Minibinder design against the probable GTP-binding protein EngB

The surface covered by the binder lies on the edge of a β-sheet in the bacterial probable GTP-binding protein EngB. It is made of strands near the start and middle of the chain, together with the loops around them. The strands expose a mix of hydrophobic and polar side chains, and the loops are rich in acidic ones. All structures and outcomes described here come from computation, and none has been measured in an experiment.

Target sequence: MRHIQHIQFIGSFPQAPEETDLPEIAFVGRSNVGKSSAINALLARKKAARVSSRPGRTQGINMFMLDEQLLFVDLPGYGFAKVPVSVKNAWKGMMEGYLFGRSALKLVVVLVDGRHSAQKSDLQLLETFQREGVPHLVVSTKIDRIKRSKRAKHKRILQEGLGIKDIVSFSSETKEGVQKVWDVIEQAIIEP

Starting binder, a miniprotein of 92 residues: MEEITVKYNPEKIKSEIEKVEYTLKKIIKLLKELKKKSDKKEVVKKLIERAKDILKEVEKYGDKLLEKFQIELLKLQVAMFRNGVRARIKEV

Predicted structure:
């Protein structure tokens, strides 16, 4: 596991900022999937991702620099059921503007709630990533809230519903999956 | 070797830009009230348009200035690190 000595919040951007020559690892997921907790667990910090999340503000693309070598990019949540179509379209435009054609982006970590069956919005996102060739890793969060005897069943249901083979079981509380996610991140950074 | 930290306050920068925006908005409000009372409505109308143009420029530059500054600081910090300069630029 990479030991991060210095984490710097760079800023919150309403659209994709200018690329730098640092590799980027993005995090995306439905609202309330535990994305901030997962990022903080990966960073071994309590509040790094929460610094830029303010109540009553439009969510932006939040960028963190790790040891002057790597950028973590916290993308706004999706899957809002009760918002106007114009809001959904603006969110989609921002997300696609960041995700597509960005050479610095090495991996998108897609967080899904391990307690639930496959959600339509998660499936749609993954189908888009597969079609557009966006490198991604699916991470099943909050597995500590599932009885140990039922975790294999929940994982299988998610894999089948999302049409994927590889999924990393993850808990911000127990730290399960933290090293595995870092292993994938490190491999993605090395690849051209 | 000793690490040197240079700090900046993005919230203060943002706050100063917002103060300029607030002042311009107050000026526009006062000019609109003056227009209702003035014999020279076309002159006041032109002043309102000029103040609105200035406000648009401040809003445009303010948002973009902070964003560009943050990216350029990142690039500078990476360059310093790569060249063995033991310094970091942090927000407070």
């Amino acid at each position: 596991m990479r030991h991060i000595q210095h984490i710097q919040f760079i800023g919150s951007f309403p659209q994709a900022p200018e690329e730098t020559d640092l590799p980027e690892i993005a995090f995306v997921g439905r609202s309330n999937v535990g994305k901030s907790s997962a990022i903080n667990a990966l960073l071994a910090r309590k509040k790094a991702a929460r610094v830029s999340s303010r109540p009553g503000r439009t969510q932006g693309i939040n960028m963190f620099m790790l040891d002057e070598q790597l950028l973590f990019v916290d993308l706004p949540g999706y899957g809002f059921a009760k918002v106007p179509v114009s809001v959904k379209n603006a969110w989609k435009g921002m997300m696609e503007g960041y995700l597509f054609g960005r050479s610095a982006l090495k991996l998108v970590v897609v967080l899904v709630d391990g307690r639930h069956s496959a959600q339509k919005s998660d499936l749609q996102l993954l189908e888009t990533f597969q079609r557009e060739g966006v490198p991604h890793l699916v991470v099943s969060t909050k597995i500590d809230r599932i009885k140990r005897s039922k975790r294999a069943k929940h994982k299988r249901i998610l894999q089948e519903g999302l049409g994927i083979k590889d999924i990393v079981s993850f808990s911000s509380e127990t730290k399960e999956g933290v090293q595995k996610v870092w292993d994938v991140i490190e491999q993605a950074i090395i690849e051209p | 070797m000793e690490e040197i930290t240079v700090k900046y306050n993005p919230e203060k920068i943002k706050s100063e830009i917002e103060k300029v925006e607030y002042t311009l908005k107050k000026i526009i409000k006062l000019l609109k009230e003056l227009k209702k009372k003035s014999d020279k409505k076309e002159v006041v109308k032109k002043l309102i348009e000029r103040a609105k143009d200035i406000l648009k420029e401040v809003e445009k530059y303010g948002d973009k200035l902070l964003e560009k500054f943050q990216i350029e600081l990142l690039k500078l910090q990476v360059a310093m690190f790569r060249n063995g300069v033991r310094a970091r630029i942090k927000e407070v």

On the target, the strands supply Gln8 through Phe13, Met63, Met65, Gln69 and Leu71. The loops supply Gln5, His6, Pro14, Pro17 through Leu22, Asp67 and Glu68. Every change below is made in the binder, and each mutant is compared with the parent sequence, meaning the best design up to that point. The first parent is the starting binder, which the model cannot place reliably on the target.

1. Glu72Asp with Gln77Arg gives a poorer predicted binder than the parent sequence. Both positions are in the binder's third helix, where one change shortens an acidic side chain and the other replaces a neutral amide with a long, positively charged group. Neither parent nor mutant settles into a dependable position on the target, so there are no contacts to explain the difference. Both changes are dropped.

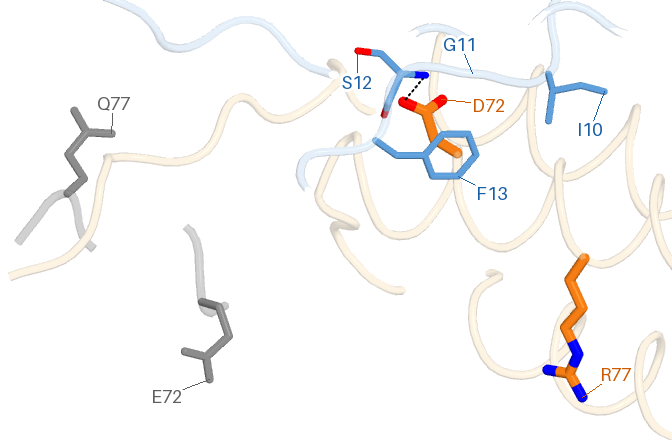
Glu72Asp and Gln77Arg near target Ile10, Gly11, Ser12 and Phe13, with old side chains in gray, new ones in orange and target residues in blue. The close-ups each come from a single predicted structure, whose polar contacts are dashed; the text goes by what most predictions agree on, which may be fewer bonds.

2. The mutant carrying Glu72Arg and Arg82Phe is less likely to bind, by the model. It reverses a charge in the third helix and, farther along, trades a positive side chain for an aromatic ring. Its placement is as uncertain as the parent's, which leaves the result without a structural explanation. The starting binder remains the parent sequence.

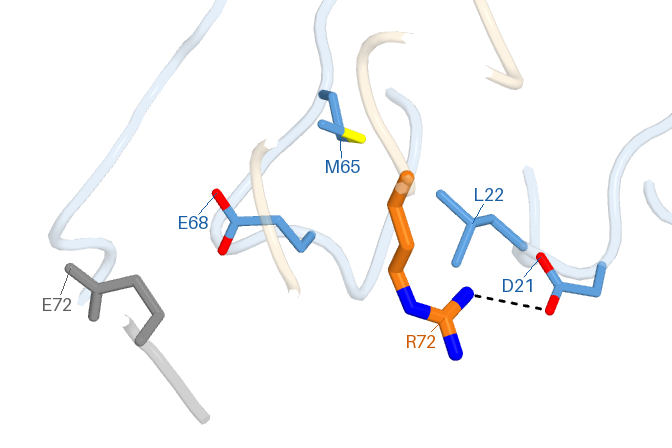
Glu72Arg with target Asp21, Leu22, Met65 and Glu68.

3. Lys12Asn and Leu30Glu together make a far better predicted binder. The model now places the binder with confidence, its third helix and second strand lying against the target. Yet neither Asn12, in a loop, nor Glu30, in the first helix, keeps any steady contact with EngB. The effect is presumably indirect, perhaps through the binder's own fold or charge distribution, and it cannot be assigned to either change alone. This mutant becomes the parent sequence.

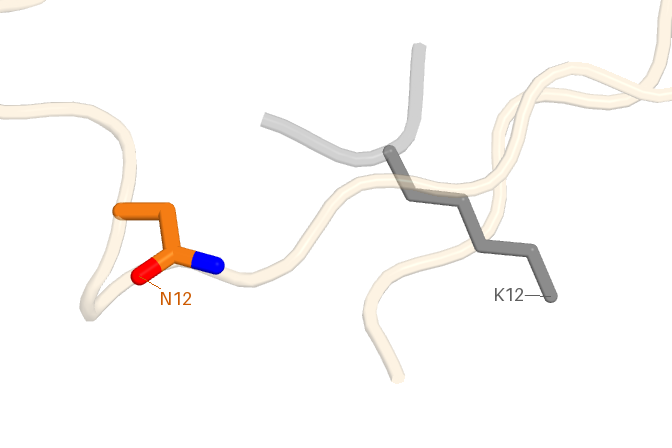
Lys12Asn, with no target residue close enough to be drawn.

4. With Lys75Leu and Arg88Gln, the binder is far less likely to bind, by the model. In the parent, Lys75 of the third helix forms a salt bridge with target Glu18 and rests against Thr20. Arg88 of the second strand pairs with target Asp67 and Glu68, hydrogen bonds to Gln5 and lies against His6. The mutant has no dependable placement. A likely reason is that it removes positive charge opposite two separate acidic loops, although the share of each loss is unknown. Neither change is kept.

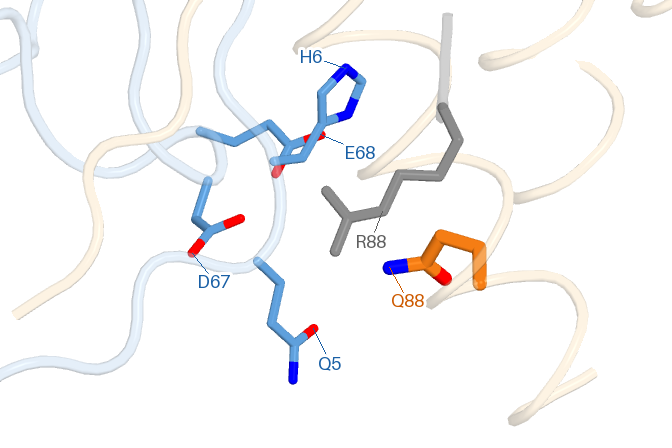
Arg88Gln with target Gln5, His6, Asp67 and Glu68.

5. Combining Gln70His with Lys75Met produces a much poorer predicted binder. The parent's Gln70, also in the third helix, hydrogen bonds to the backbone of target Ile10, and a rigid histidine ring may not reach the same spot. Methionine has roughly the length of lysine but no charge to offer target Glu18. The model can no longer position the binder reliably, and the parent sequence stands.

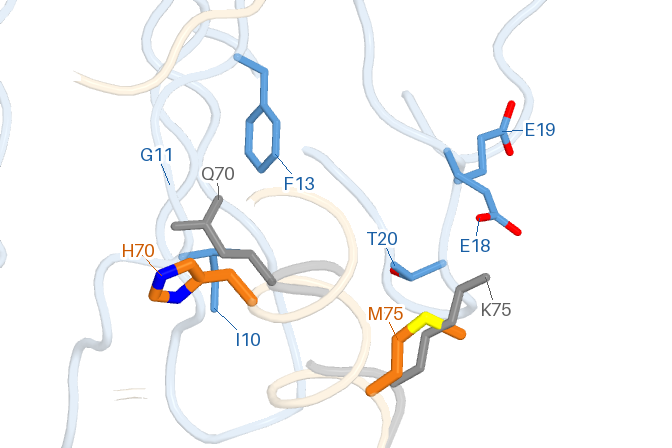
Lys75Met and Gln70His with target Ile10, Gly11, Phe13, Glu18, Glu19 and Thr20.

6. Lys75Asp plus Ala87Tyr leaves the binder much less likely to bind, by the model. Aspartate puts a negative charge where lysine paired with target Glu18, beside the equally acidic Glu19, so repulsion is plausible. Ala87, in the second strand, only grazes target Glu68, and a tyrosine there adds considerable bulk. The mutant's position on the target becomes uncertain, and both changes are discarded.

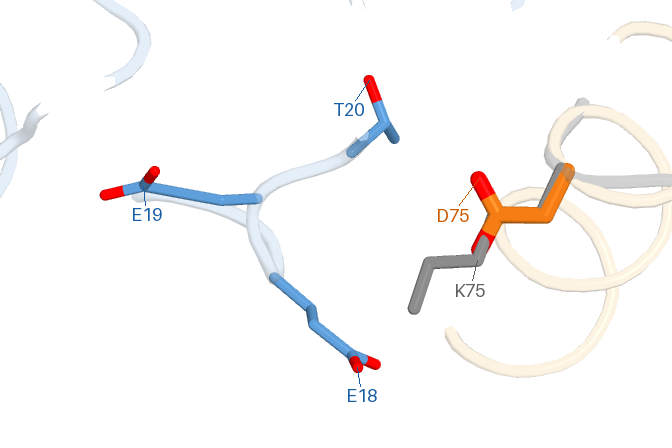
Lys75Asp with target Glu18, Glu19 and Thr20.

7. The pair Gln70Asn and Gln77His yields a far poorer predicted binder. Asparagine keeps the amide of Gln70 but is one carbon shorter, possibly too short to reach the backbone of target Ile10. In the parent, Gln77 hydrogen bonds to target Gln8 and lies against Met65, a double role that histidine may fill badly. No reliable arrangement of the complex survives, and the parent sequence is retained.

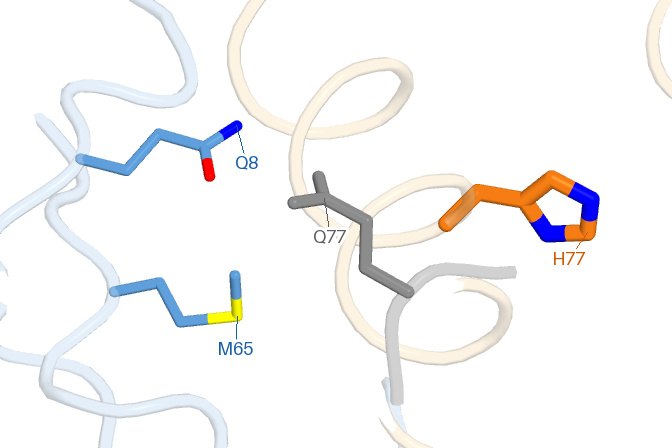
Gln77His with target Gln8 and Met65.

8. A mutant with Leu74His and Gln77Tyr is far less likely to bind, by the model. The parent's Leu74 sits in the middle of the third helix's contact face, nestled against target Ile10, Thr20 and Leu71. Histidine brings a polar ring into this largely hydrophobic spot, while tyrosine replaces the amide that bonded to target Gln8 with a much larger group. Either could account for the loss of a well-defined placement, and neither is carried forward.

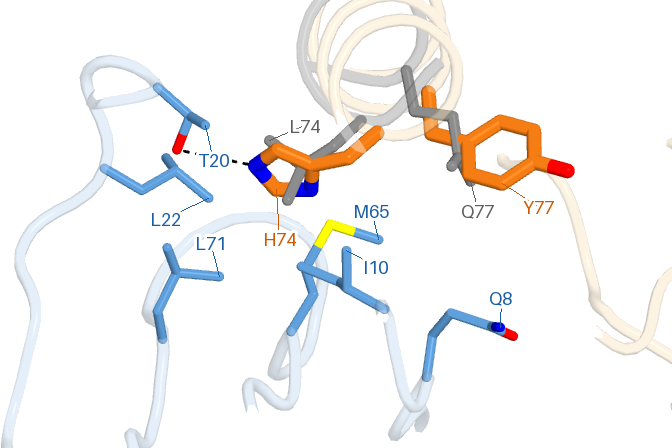
Leu74His and Gln77Tyr with target Gln8, Ile10, Thr20, Leu22, Met65 and Leu71.

9. Gln77Asn together with Val78Ser makes a much poorer predicted binder. The shorter amide at position 77 may fall short of target Gln8 and Met65. Val78 rests on target Leu22 in the parent, and serine offers that residue little hydrophobic surface. With both side chains reduced, the model is again unsure where the binder goes. The parent sequence stays as it is.

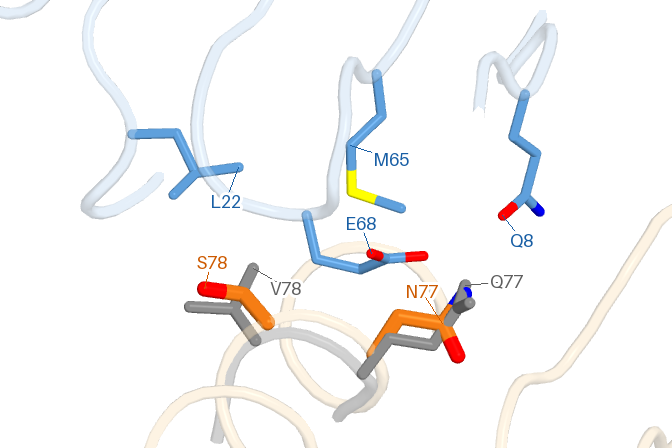
Gln77Asn and Val78Ser with target Gln8, Leu22, Met65 and Glu68.

10. Glu3Ile and Phe81His give a mutant that is far more likely to bind, by the model. Position 3, in the first strand, has no lasting contact with the target before or after. At position 81 in the third helix, histidine lies against target Glu68 and Gln69 just as phenylalanine did, and binder Gln70 now also leans on target Ile10. A polar ring may suit these polar neighbors better, and isoleucine may stabilize the binder's strand, but the two effects cannot be separated. Both changes enter the parent sequence.

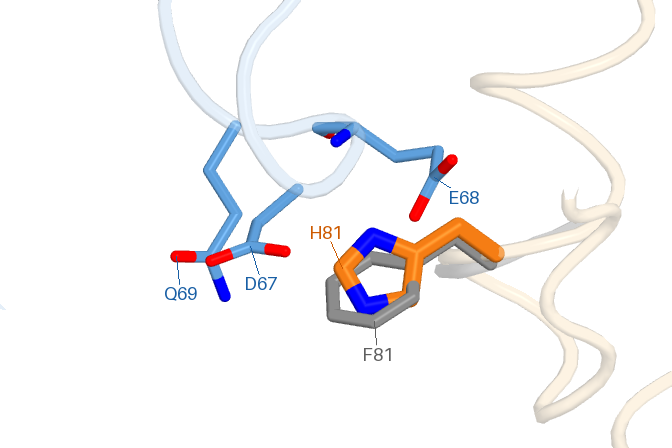
Phe81His with target Asp67, Glu68 and Gln69.

11. Gln77Leu with Ala87Leu is a poorer predicted binder. Leu77 keeps the contact with target Met65 but cannot make glutamine's hydrogen bond to Gln8. Leu87, like the alanine before it, only brushes target His6 and Glu68. The missing hydrogen bond is the most visible difference and a reasonable suspect, though it is not tested alone. The changes are not kept.

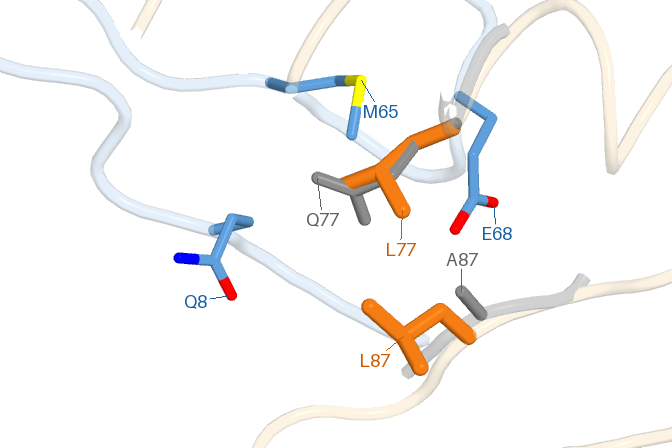
Gln77Leu and Ala87Leu with target Gln8, Met65 and Glu68.

12. Introducing Leu66Met and Ala87Glu makes the binder far less likely to bind, by the model. Leu66, in the third helix, has no steady partner on the target, and Ala87 is at the fringe of the interface, yet the mutant cannot be placed with confidence. Glutamate next to target Glu68 may be repelled, or methionine may disturb the binder's own structure. The parent's contacts do not settle the question, and the mutant is set aside.

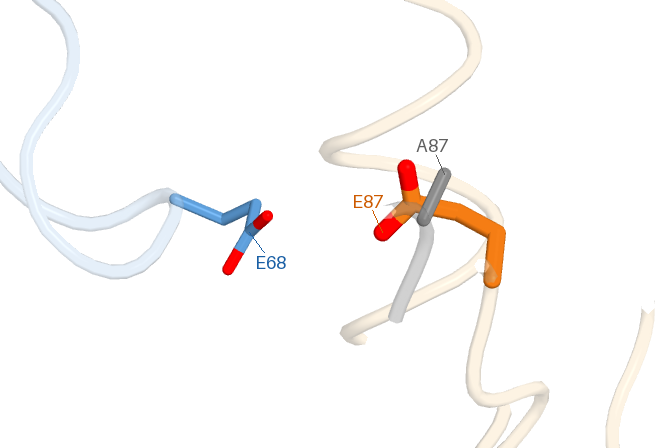
Ala87Glu with target Glu68.

13. The Ser15Ile and Lys75His mutant is a poorer predicted binder. Position 15, in a loop, stays clear of the target. His75 touches target Glu18 and Thr20 and hydrogen bonds to the Glu18 backbone, but the salt bridge is gone. The rest of the interface shifts as well: binder Tyr8, Val78 and Arg88 gain contact with target Phe9, Thr20 and Glu68, respectively. Meanwhile, binder Gln70 loses both its hydrogen bond and its contact with target Ile10, and Leu74 parts from target Leu71. A mostly neutral histidine seems an incomplete substitute for lysine, and the parent sequence is unchanged.

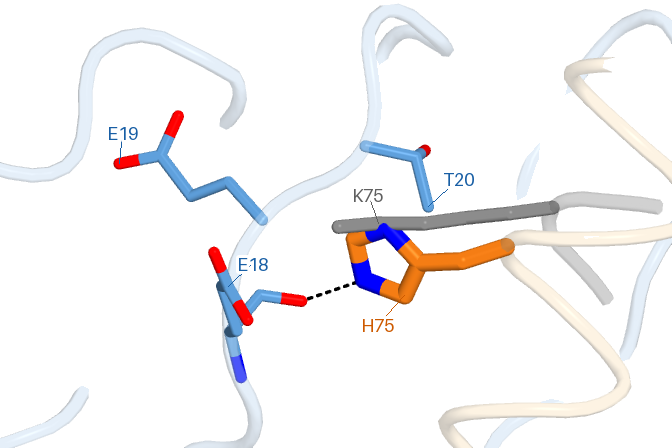
Lys75His with target Glu18, Glu19 and Thr20.

14. Lys14Gln and Glu16Gln leave the binder less likely to bind, by the model. Loop position 14 has no steady target contact with either side chain. Position 16, in the first helix, just skims target Phe9 whether it is glutamate or glutamine. The contacts do not explain the decline, which might reflect longer-range effects of removing the charges. Both changes are dropped.

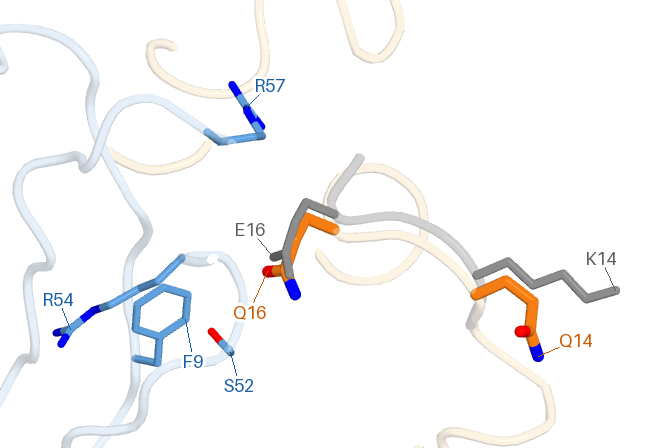
Glu16Gln and Lys14Gln with target Phe9, Ser52, Arg54 and Arg57.

15. With Glu67Asp and Arg86Ala, the mutant is a better predicted binder. Binder Asp67, in the third helix, lies against target Phe13 as the glutamate did. In the second strand, Arg86 gives up its salt bridge and close contact with target Glu68, which the alanine hardly reaches, while binder Arg88 gains close contact with that same glutamate. One reading is that a single well-placed arginine is enough here, although the shorter acid at position 67 may also contribute. This mutant becomes the parent sequence.

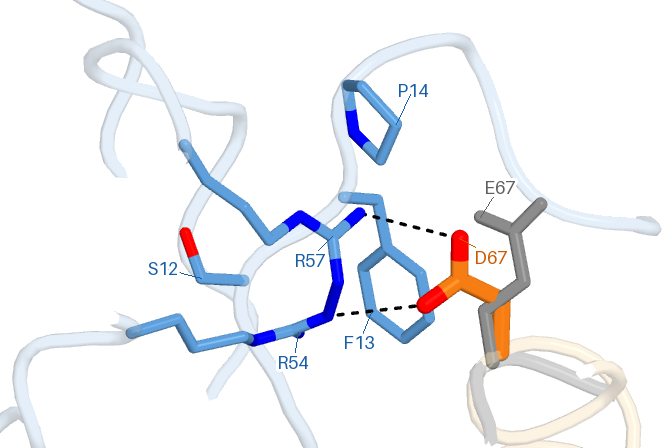
Glu67Asp with target Ser12, Phe13, Pro14, Arg54 and Arg57.

16. Gln70Glu paired with Ile89Leu is less likely to bind, by the model. Glu70 still lies against target Ile10 and Phe13 but loses the hydrogen bond to the Ile10 backbone, possibly because a carboxylate has no hydrogen to donate. Leu89, in the second strand, preserves isoleucine's backbone hydrogen bond to target His6 and its contact with Gln8. Elsewhere, binder Arg88 gains a salt bridge to target Asp67, and Leu74 loses touch with target Met65. The lost contacts probably outweigh the gain, and neither change is kept.

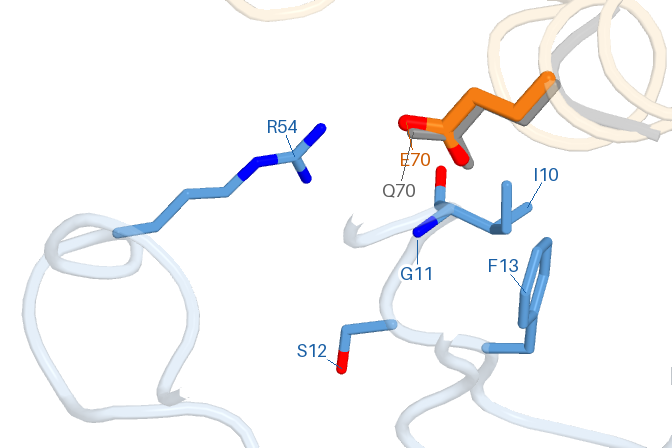
Gln70Glu with target Ile10, Gly11, Ser12, Phe13 and Arg54.

The best design overall is mutant 15, which carries Glu3Ile, Lys12Asn, Leu30Glu, Glu67Asp, Phe81His and Arg86Ala. It is a far better predicted binder than the start, and the model is confident in its interface.

Final binder: MEIITVKYNPENIKSEIEKVEYTLKKIIKELKELKKKSDKKEVVKKLIERAKDILKEVEKYGDKLLDKFQIELLKLQVAMHRNGVAARIKEV

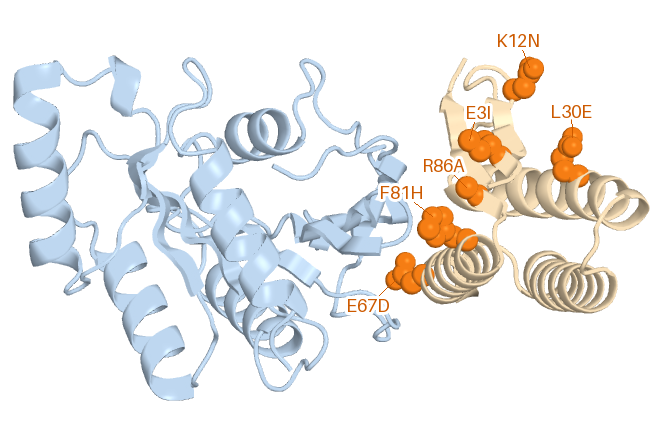
The whole final complex, with the target in pale blue, the binder in pale orange and the side chains that differ from the start as orange spheres.

The predictions favor a binder that lays a helix across the target's sheet, with hydrophobic side chains at the center. Binder Leu74 meets target Ile10, Thr20, Met65 and Leu71, Ile71 covers target Phe13 and Pro17, and Val78 rests on target Leu22. Beside them, the model prefers glutamine at positions 70 and 77, long enough to hydrogen bond to the target's Ile10 backbone and Gln8. The best design has aspartate at position 67 against target Phe13 and histidine at 81 against target Glu68.

Around that center, the predictions favor positive side chains facing the acidic loops: binder Lys75 with target Glu18, Arg82 with Asp21, and Arg88 with Glu68. Binder Ile89 adds a backbone hydrogen bond to target His6, while the salt bridge from position 86 appears dispensable. The changes to avoid, by the model, are removing the positive charge at 75 or 88, replacing either glutamine, making 74 or 78 polar, and putting a larger or acidic residue at 87. Because every mutant carries two changes, these preferences are inferred from pairs, and positions away from the interface can also matter to the prediction.